Biochemist: The target is a HEPN domain-containing protein from Pseudomonadota, and the binder is a 94-residue minibinder.

Target sequence: MKSNSLDNLVKIGQLKKESFSQDEFNGLVSSGKARLKDAEIDSLSPESRFDLAYNAAHALALAALRKCGYRSTHRYIVFQVLQQTTGLGPEIGRILSKCHDQRNLAEYEGHLEVNDQLLKELLLASKTLLKKVSS

Starting binder: SKETVKERLEKAKKKYGAGSKEYVEALIKEARDLAKNPNATKKEFLILMIFIQEAIFDLNEDEVISLLTELDEIKKEAKDNPKNYEKFDYVLTN

Predicted starting complex, target first:
């Protein structure tokens, strides 16, 4: 999304205005940080590492959205708006959206076949997002 | 046999270019065709959403709002096909 007002997404029901909560934000960041740390454990299956890192990225993206004063009713949208909520380049949102799509497809198929390159990209994007949200 | 959702949308993207009006119209047409197809599968809706989510990164604000608004209207029109409505609602909200 090259340029988009978050308020316009509220008008069409993709987002909802909701005031910032420091306790909720701290919980989301703490949860994302803990999951990302666990995703770095090499002895876990690639599927487990992907699930942990994806959910870490989602919690962190949601934290960024909540800090801007919005709540999501759509799981995918938190990655689509990352440039607006964090100022990070669009490549972070693109890779996280791709990971989101793989997660949804895997839930349909009943198993996740993790591409090693995609897992590397997910871990890197999640770490970048953690650093941004924690600063 | 017939082209898949993926094959049709890849062809449209190559022909018209990502971010073009014609490609967005192809996405909308595919959504409408799937919503009306009694044999549409959840996988077909998931693949459609993959292309839509990628396309959003190439669109301006007005184009994104228009696309998402149209998809919601197509979903609402699909209420006569409850299984398709459920599949479409799932992919639009997840």
């Amino acid at each position: 999304m090259k340029s988009n007002s978050l308020d316009n997404l509220v008008k069409i029901g993709q987002l909802k205005k909701e005031s910032f909560s420091q306790d909720e934000f701290n919980g989301l960041v703490s949860s994302g940080k803990a999951r990302l740390k666990d995703a770095e454990i090499d002895s876990l299956s690639p599927e487990s590492r992907f699930d942990l890192a994806y959910n870490a990225a989602h919690a962190l993206a949601l934290a960024a959205l909540r800090k801007c004063g919005y709540r999501s009713t759509h799981r995918y949208i938190v990655f689509q708006v990352l440039q607006q909520t964090t100022g990070l380049g669009p490549e972070i949102g693109r890779i996280l959206s791709k990971c989101h799509d793989q997660r949804n497809l895997a839930e349909y198929e009943g198993h996740l076949e993790v591409n090693d390159q995609l897992l590397k990209e997910l871990l890197l994007a999640s770490k970048t997002l953690l650093k941004k949200v924690s600063s | 046999s017939k082209e898949t959702v993926k094959e049709r949308l890849e062809k449209a993207k190559k022909k018209y270019g990502a971010g073009s009006k014609e490609y967005v119209e192809a996405l909308i047409k595919e959504a409408r065709d799937l919503a009306k197809n009694p044999n549409a599968t959840k996988k077909e809706f998931l693949i459609l959403m993959i292309f839509i989510q990628e396309a959003i990164f190439d669109l301006n604000e007005d184009e994104v709002i228009s696309l998402l608004t149209e998809l919601d209207e197509i979903k609402k029109e699909a209420k006569d096909n409850p299984k398709n409505y459920e599949k479409f609602d799932y992919v639009l909200t997840n």

Where do they meet?

Structural biologist: On a mostly helical site that includes target Leu9, Ile12, Tyr76, Gln80 and a stretch from Gly93 to Glu109. All structures and outcomes here are computed, not measured.

Biochemist: What do the binder edits Gln53Asn and Asp58Glu do together?

Structural biologist: They are predicted to be neutral, so the start remains the running best. The shorter Asn53 leaves target Tyr76 but hydrogen-bonds to Asp101. Glu58 loses the aspartate's salt bridge to target Arg94 and its backbone bond to Lys2. Gain and loss may cancel.

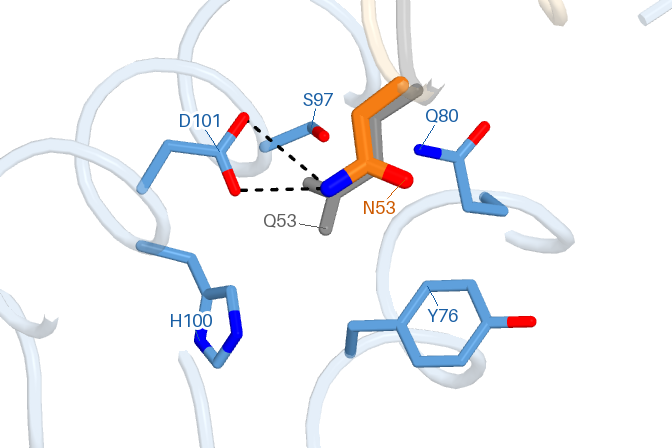
Gln53Asn near target Tyr76, Gln80 and Asp101, with the old side chain gray, the new one orange and target residues blue. These views use one predicted model apiece and draw its polar contacts as dashes; only those that persist from model to model count as bonds in the text.

Biochemist: And Leu68Thr?

Structural biologist: That mutant scores far below the running best. Leucine rests against target Ile12 and Gln14, which threonine only grazes. A short, polar side chain probably cannot cover this patch.

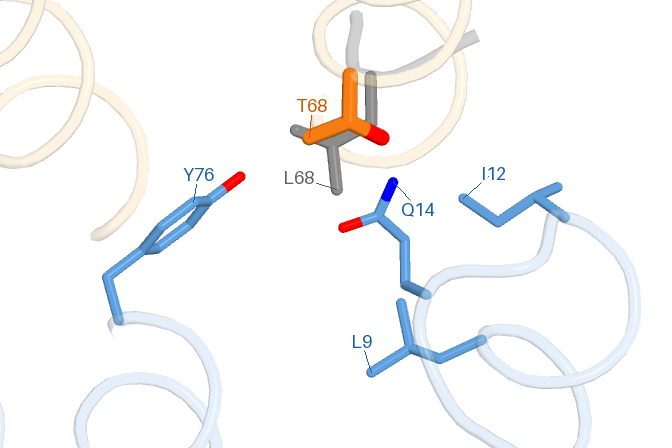
Leu68Thr beside target Leu9, Ile12 and Gln14.

Biochemist: What about Val64Leu?

Structural biologist: It is predicted to weaken binding. Valine sits against target Met1, whereas leucine finds no lasting partner. Both are hydrophobic, so size or shape is the likely cause.

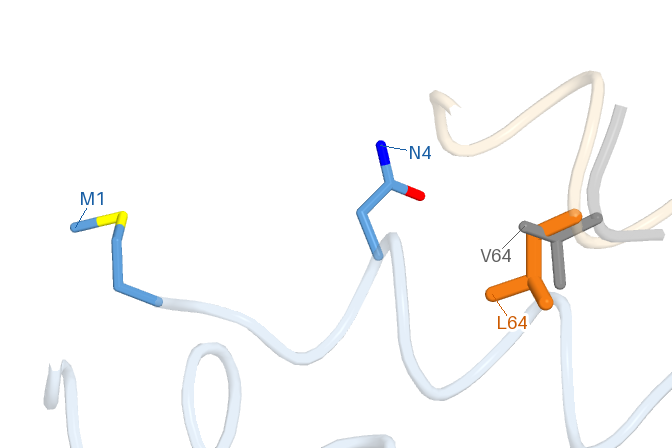
Val64Leu with target Met1 and Asn4.

Biochemist: How does Gln53Asn fare with Ile65His?

Structural biologist: The modelled interaction gets weaker. Asn53 bonds to target Asp101 but lets go of Tyr76 and Gln80. His65 keeps target Asn8 and Ile12 but loses Leu9. A polar ring may suit that hydrophobic spot poorly, though the pair doesn't isolate it.

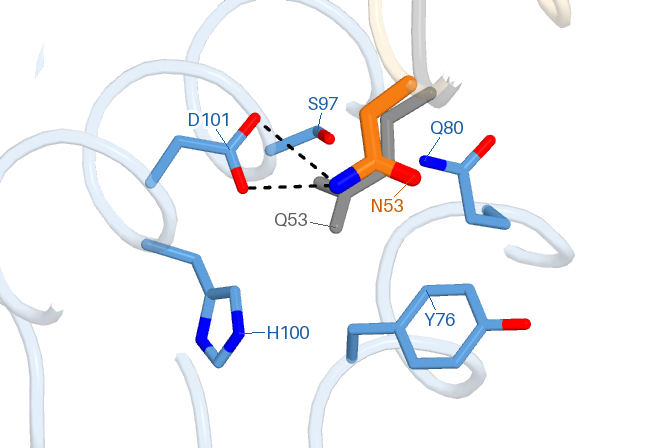
Gln53Asn among target Tyr76, Gln80 and Asp101.

Biochemist: And Ile56Leu?

Structural biologist: It is predicted to strengthen binding and becomes the running best. Leucine stays against target Gln80 and gives up Met1, while binder Gln53 gains a hydrogen bond to target Asp101. Leucine generally suits helices better than isoleucine, which branches close to the backbone, so this helix may settle more comfortably.

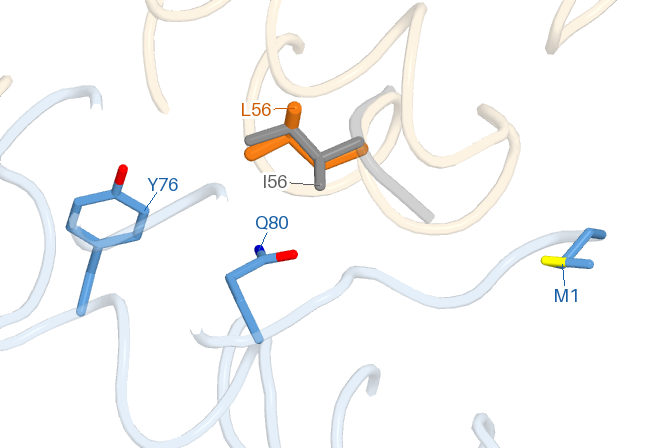
Ile56Leu with target Met1, Tyr76 and Gln80.

Biochemist: What does Tyr90Phe do on that background?

Structural biologist: It scores level with the running best and isn't kept. Tyr90 hydrogen-bonds to target Glu107 in the starting design, but by now only brushes it and Asn104. Phenylalanine makes no stable contact, so removing the hydroxyl apparently costs little.

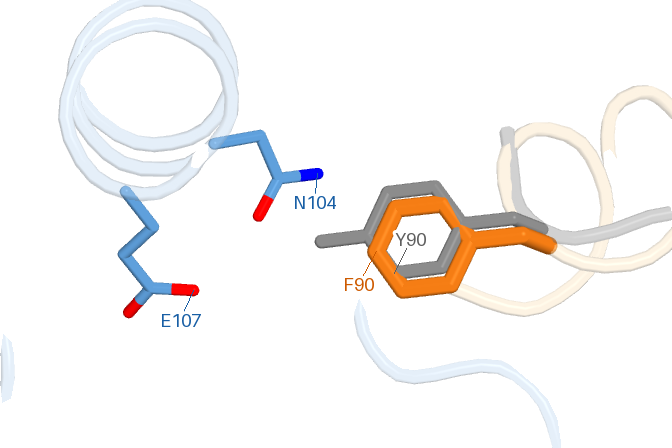
Tyr90Phe near target Asn104 and Glu107.

Biochemist: And Lys43Arg?

Structural biologist: The edit is predicted to be neutral, so lysine stays. Arginine loses target Leu105 but preserves the contact with Tyr108 and the salt bridge to Glu109. Either positive side chain seems to serve.

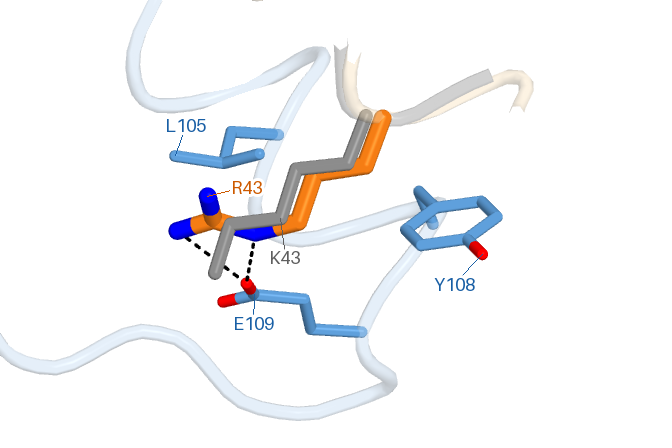
Lys43Arg beside target Leu105, Tyr108 and Glu109.

Biochemist: What happens with Leu46Ile, Phe57Val and Asp58His?

Structural biologist: Together they are predicted to be deleterious. Ile46 keeps leucine's partners, but Val57 abandons the surface that phenylalanine covers across target Gln80, Gly93, Arg94 and Ser97. His58, lacking a negative charge, loses the salt bridge to target Arg94. Either loss could matter, as could contacts lost at the binder's C-terminus.

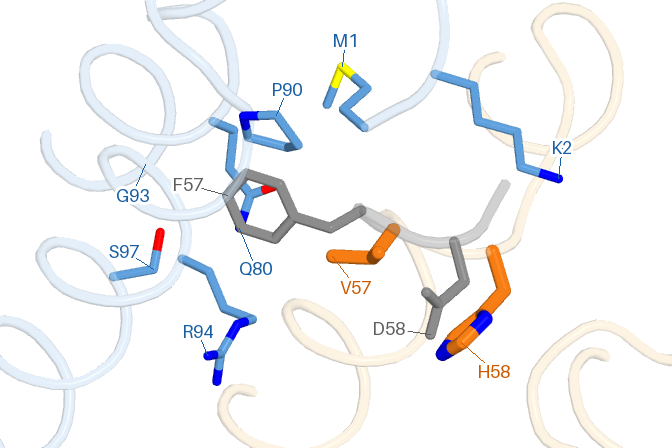
Phe57Val and Asp58His with target Lys2, Gln80, Gly93, Arg94 and Ser97.

Biochemist: And Ile50Val, Leu59Pro and Glu61Pro?

Structural biologist: This mutant scores below the running best. Val50 still meets target Asp101, and binder position 59 remains peripheral. Pro61 loses glutamate's hydrogen bonds to target Ser5 and Asn8, and binder Ile65 slips off target Asn8 and Leu9. Prolines restrict the backbone, so they may distort this loop and the following helix.

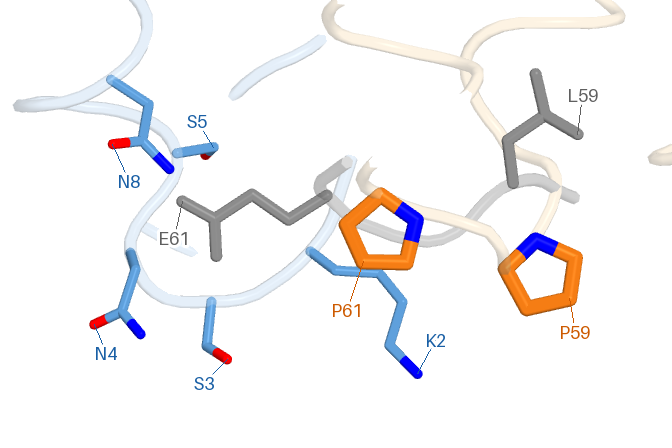
Glu61Pro and Leu59Pro near target Lys2, Ser5 and Asn8.

Biochemist: What about Leu46Phe, Phe57Met and Tyr90Asn?

Structural biologist: The modelled interaction gets much weaker. Phe46 loses target Leu105, Met57 loses target Ser97, and Asn90 has no consistent partner. The backbone bond from binder Asn94 to target Tyr76 also disappears. Reshaping the hydrophobic face may spoil the fit, but no single edit can be blamed.

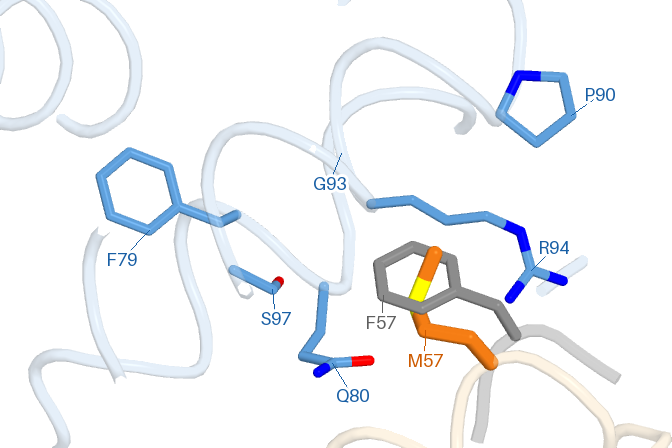
Phe57Met among target Gln80, Gly93, Arg94 and Ser97.

Biochemist: And Lys42Leu with Met49Lys?

Structural biologist: The pair is predicted to be beneficial, and both are carried forward. Leu42 lies against target Tyr108, as lysine does, but without a charge. Lys49 reaches target Tyr76, whereas methionine has no regular contact, and binder Gln53 adds a hydrogen bond to target Gln80. Better coverage of either tyrosine could explain the gain.

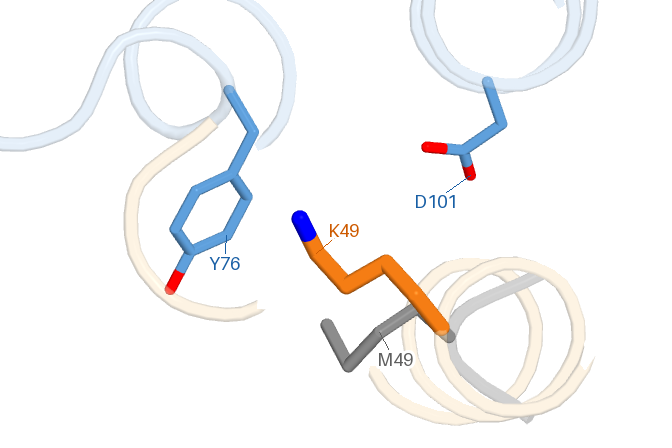
Met49Lys with target Tyr76 and Asp101.

Biochemist: How do Leu56Ile and Asp58Glu fare?

Structural biologist: They are predicted to weaken binding. Ile56 regains target Met1, and Glu58 keeps the salt bridge to target Arg94 while adding a backbone bond to Lys2. The contacts don't explain the decline, though it fits the earlier preference for leucine at binder position 56.

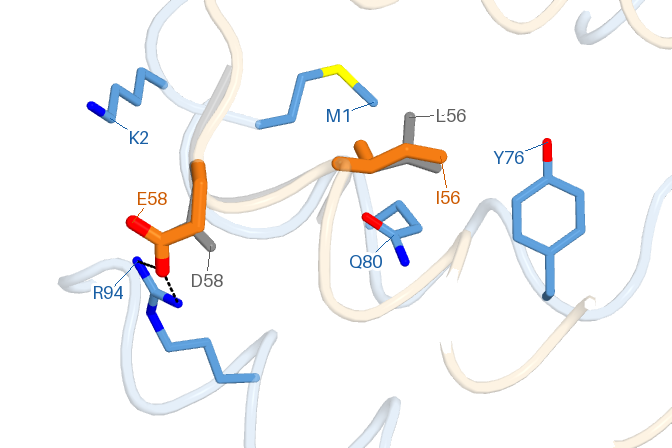
Leu56Ile and Asp58Glu near target Met1, Lys2, Gln80 and Arg94.

Biochemist: And Gln53Thr with Leu56His?

Structural biologist: That mutant scores far below the running best. Thr53 still bonds to target Asp101 and picks up Ser97, but loses Tyr76 and Gln80. His56 hydrogen-bonds to target Gln80, and binder Lys49 gains a salt bridge to target Asp101. These new polar contacts may not repay the cost of shedding water and replacing leucine's hydrophobic surface.

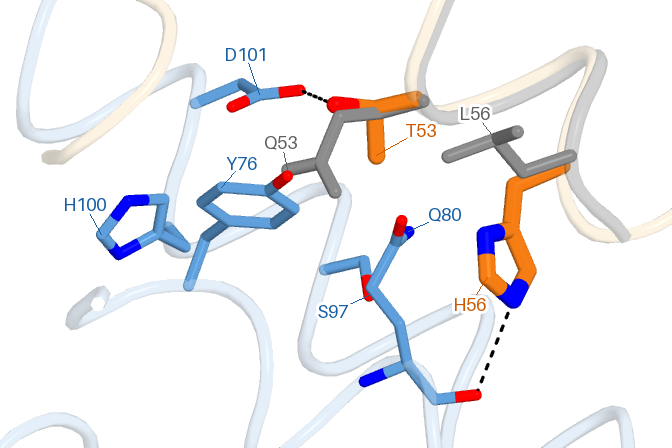
Gln53Thr and Leu56His with target Tyr76, Gln80, Ser97 and Asp101.

Biochemist: What about Gln53Asn, Asp58Glu and Glu70His?

Structural biologist: The modelled interaction gets stronger, making this the running best. Asn53 keeps the backbone bond to target Gln80 and the hydrogen bond to Asp101, but sheds glutamine's other contacts. Glu58 retains the salt bridge to target Arg94, and binder position 70 has no persistent target contact before or after. The contacts offer no clear explanation. The first two edits are neutral together in the starting design, but the background has changed, so His70 can't simply take the credit.

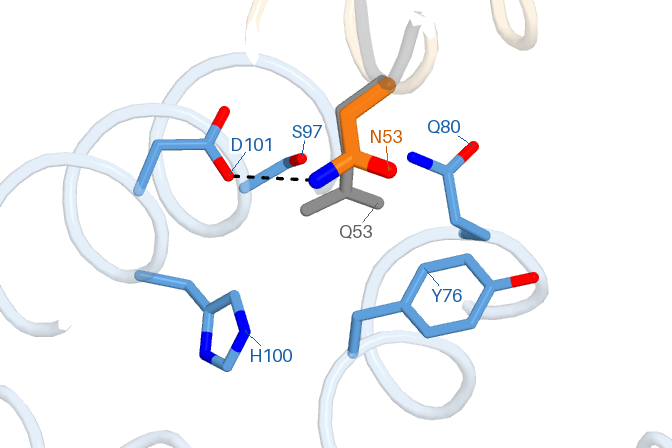
Gln53Asn beside target Tyr76, Gln80 and Asp101.

Biochemist: And Lys49Ala with Asn53Pro?

Structural biologist: They are predicted to be strongly deleterious. Lys49 by now only skims target Tyr76, and alanine makes little contact either. Pro53 loses the hydrogen bonds to target Gln80 and Asp101, and binder Asn94 loses its backbone bond to target Tyr76. Proline cannot donate hydrogen bonds and disrupts helices, making it the likelier cause.

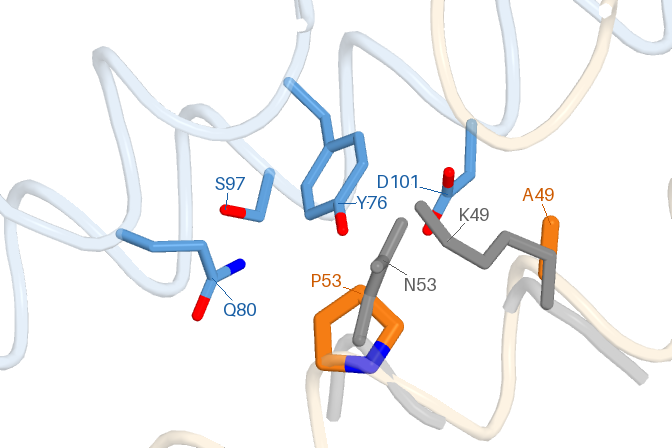
Asn53Pro and Lys49Ala near target Tyr76, Gln80 and Asp101.

Biochemist: What does Thr93Ile do?

Structural biologist: Predicted binding is essentially unchanged, so threonine stays. Both residues lean on target His74 and pair backbone to backbone with Arg75, a bond that probably depends little on the side chain.

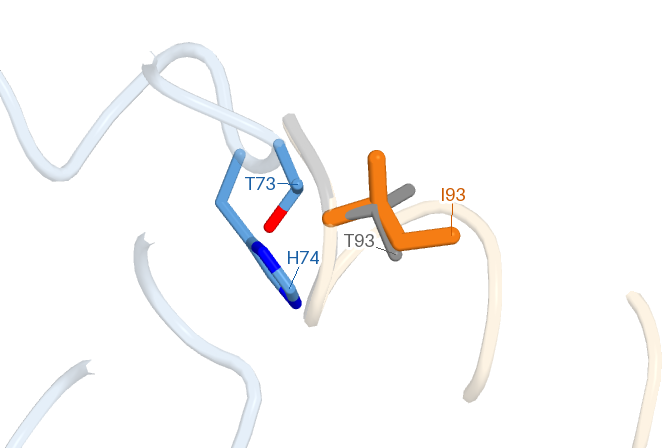
Thr93Ile with target Thr73 and His74.

Biochemist: Which design is best overall?

Structural biologist: The one carrying Lys42Leu, Met49Lys, Gln53Asn, Ile56Leu, Asp58Glu and Glu70His. It scores far above the start, and its interface is confidently predicted.

Final binder: SKETVKERLEKAKKKYGAGSKEYVEALIKEARDLAKNPNATLKEFLILKIFINEALFELNEDEVISLLTHLDEIKKEAKDNPKNYEKFDYVLTN

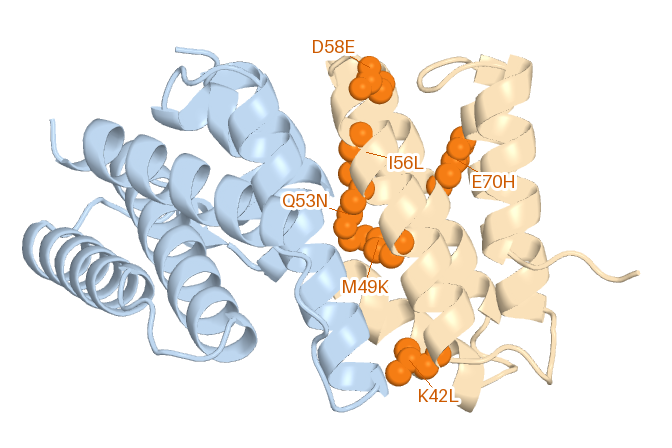
The final complex, with the target pale blue, the binder pale orange and side chains that differ from the start as orange spheres.

Biochemist: So what does this target want from a binder?

Structural biologist: The predictions favor hydrophobic side chains of particular shapes. Single edits support binder Leu56 against target Gln80, Leu68 against target Ile12 and Gln14, and valine over leucine at binder position 64. Combined edits suggest keeping binder Leu46 on target Leu105 and Tyr108, Phe57 across target Gly93 and Ser97, and Ile65 on target Leu9 and Ile12. Binder Leu42 and Ile50 extend the interface onto target Tyr108 and Asp101.

Among polar contacts, they favor a positive side chain at binder position 43 for target Glu109, an amide at 53 for target Asp101, and an acid at 58 for target Arg94. The binder's last two residues pair with the backbone of target Arg75 and Tyr76. The predictions disfavor a short polar residue at binder position 68 and, less certainly, prolines in or beside the contact helices, histidine at 56 or 65, and loss of the aromatic ring at 57.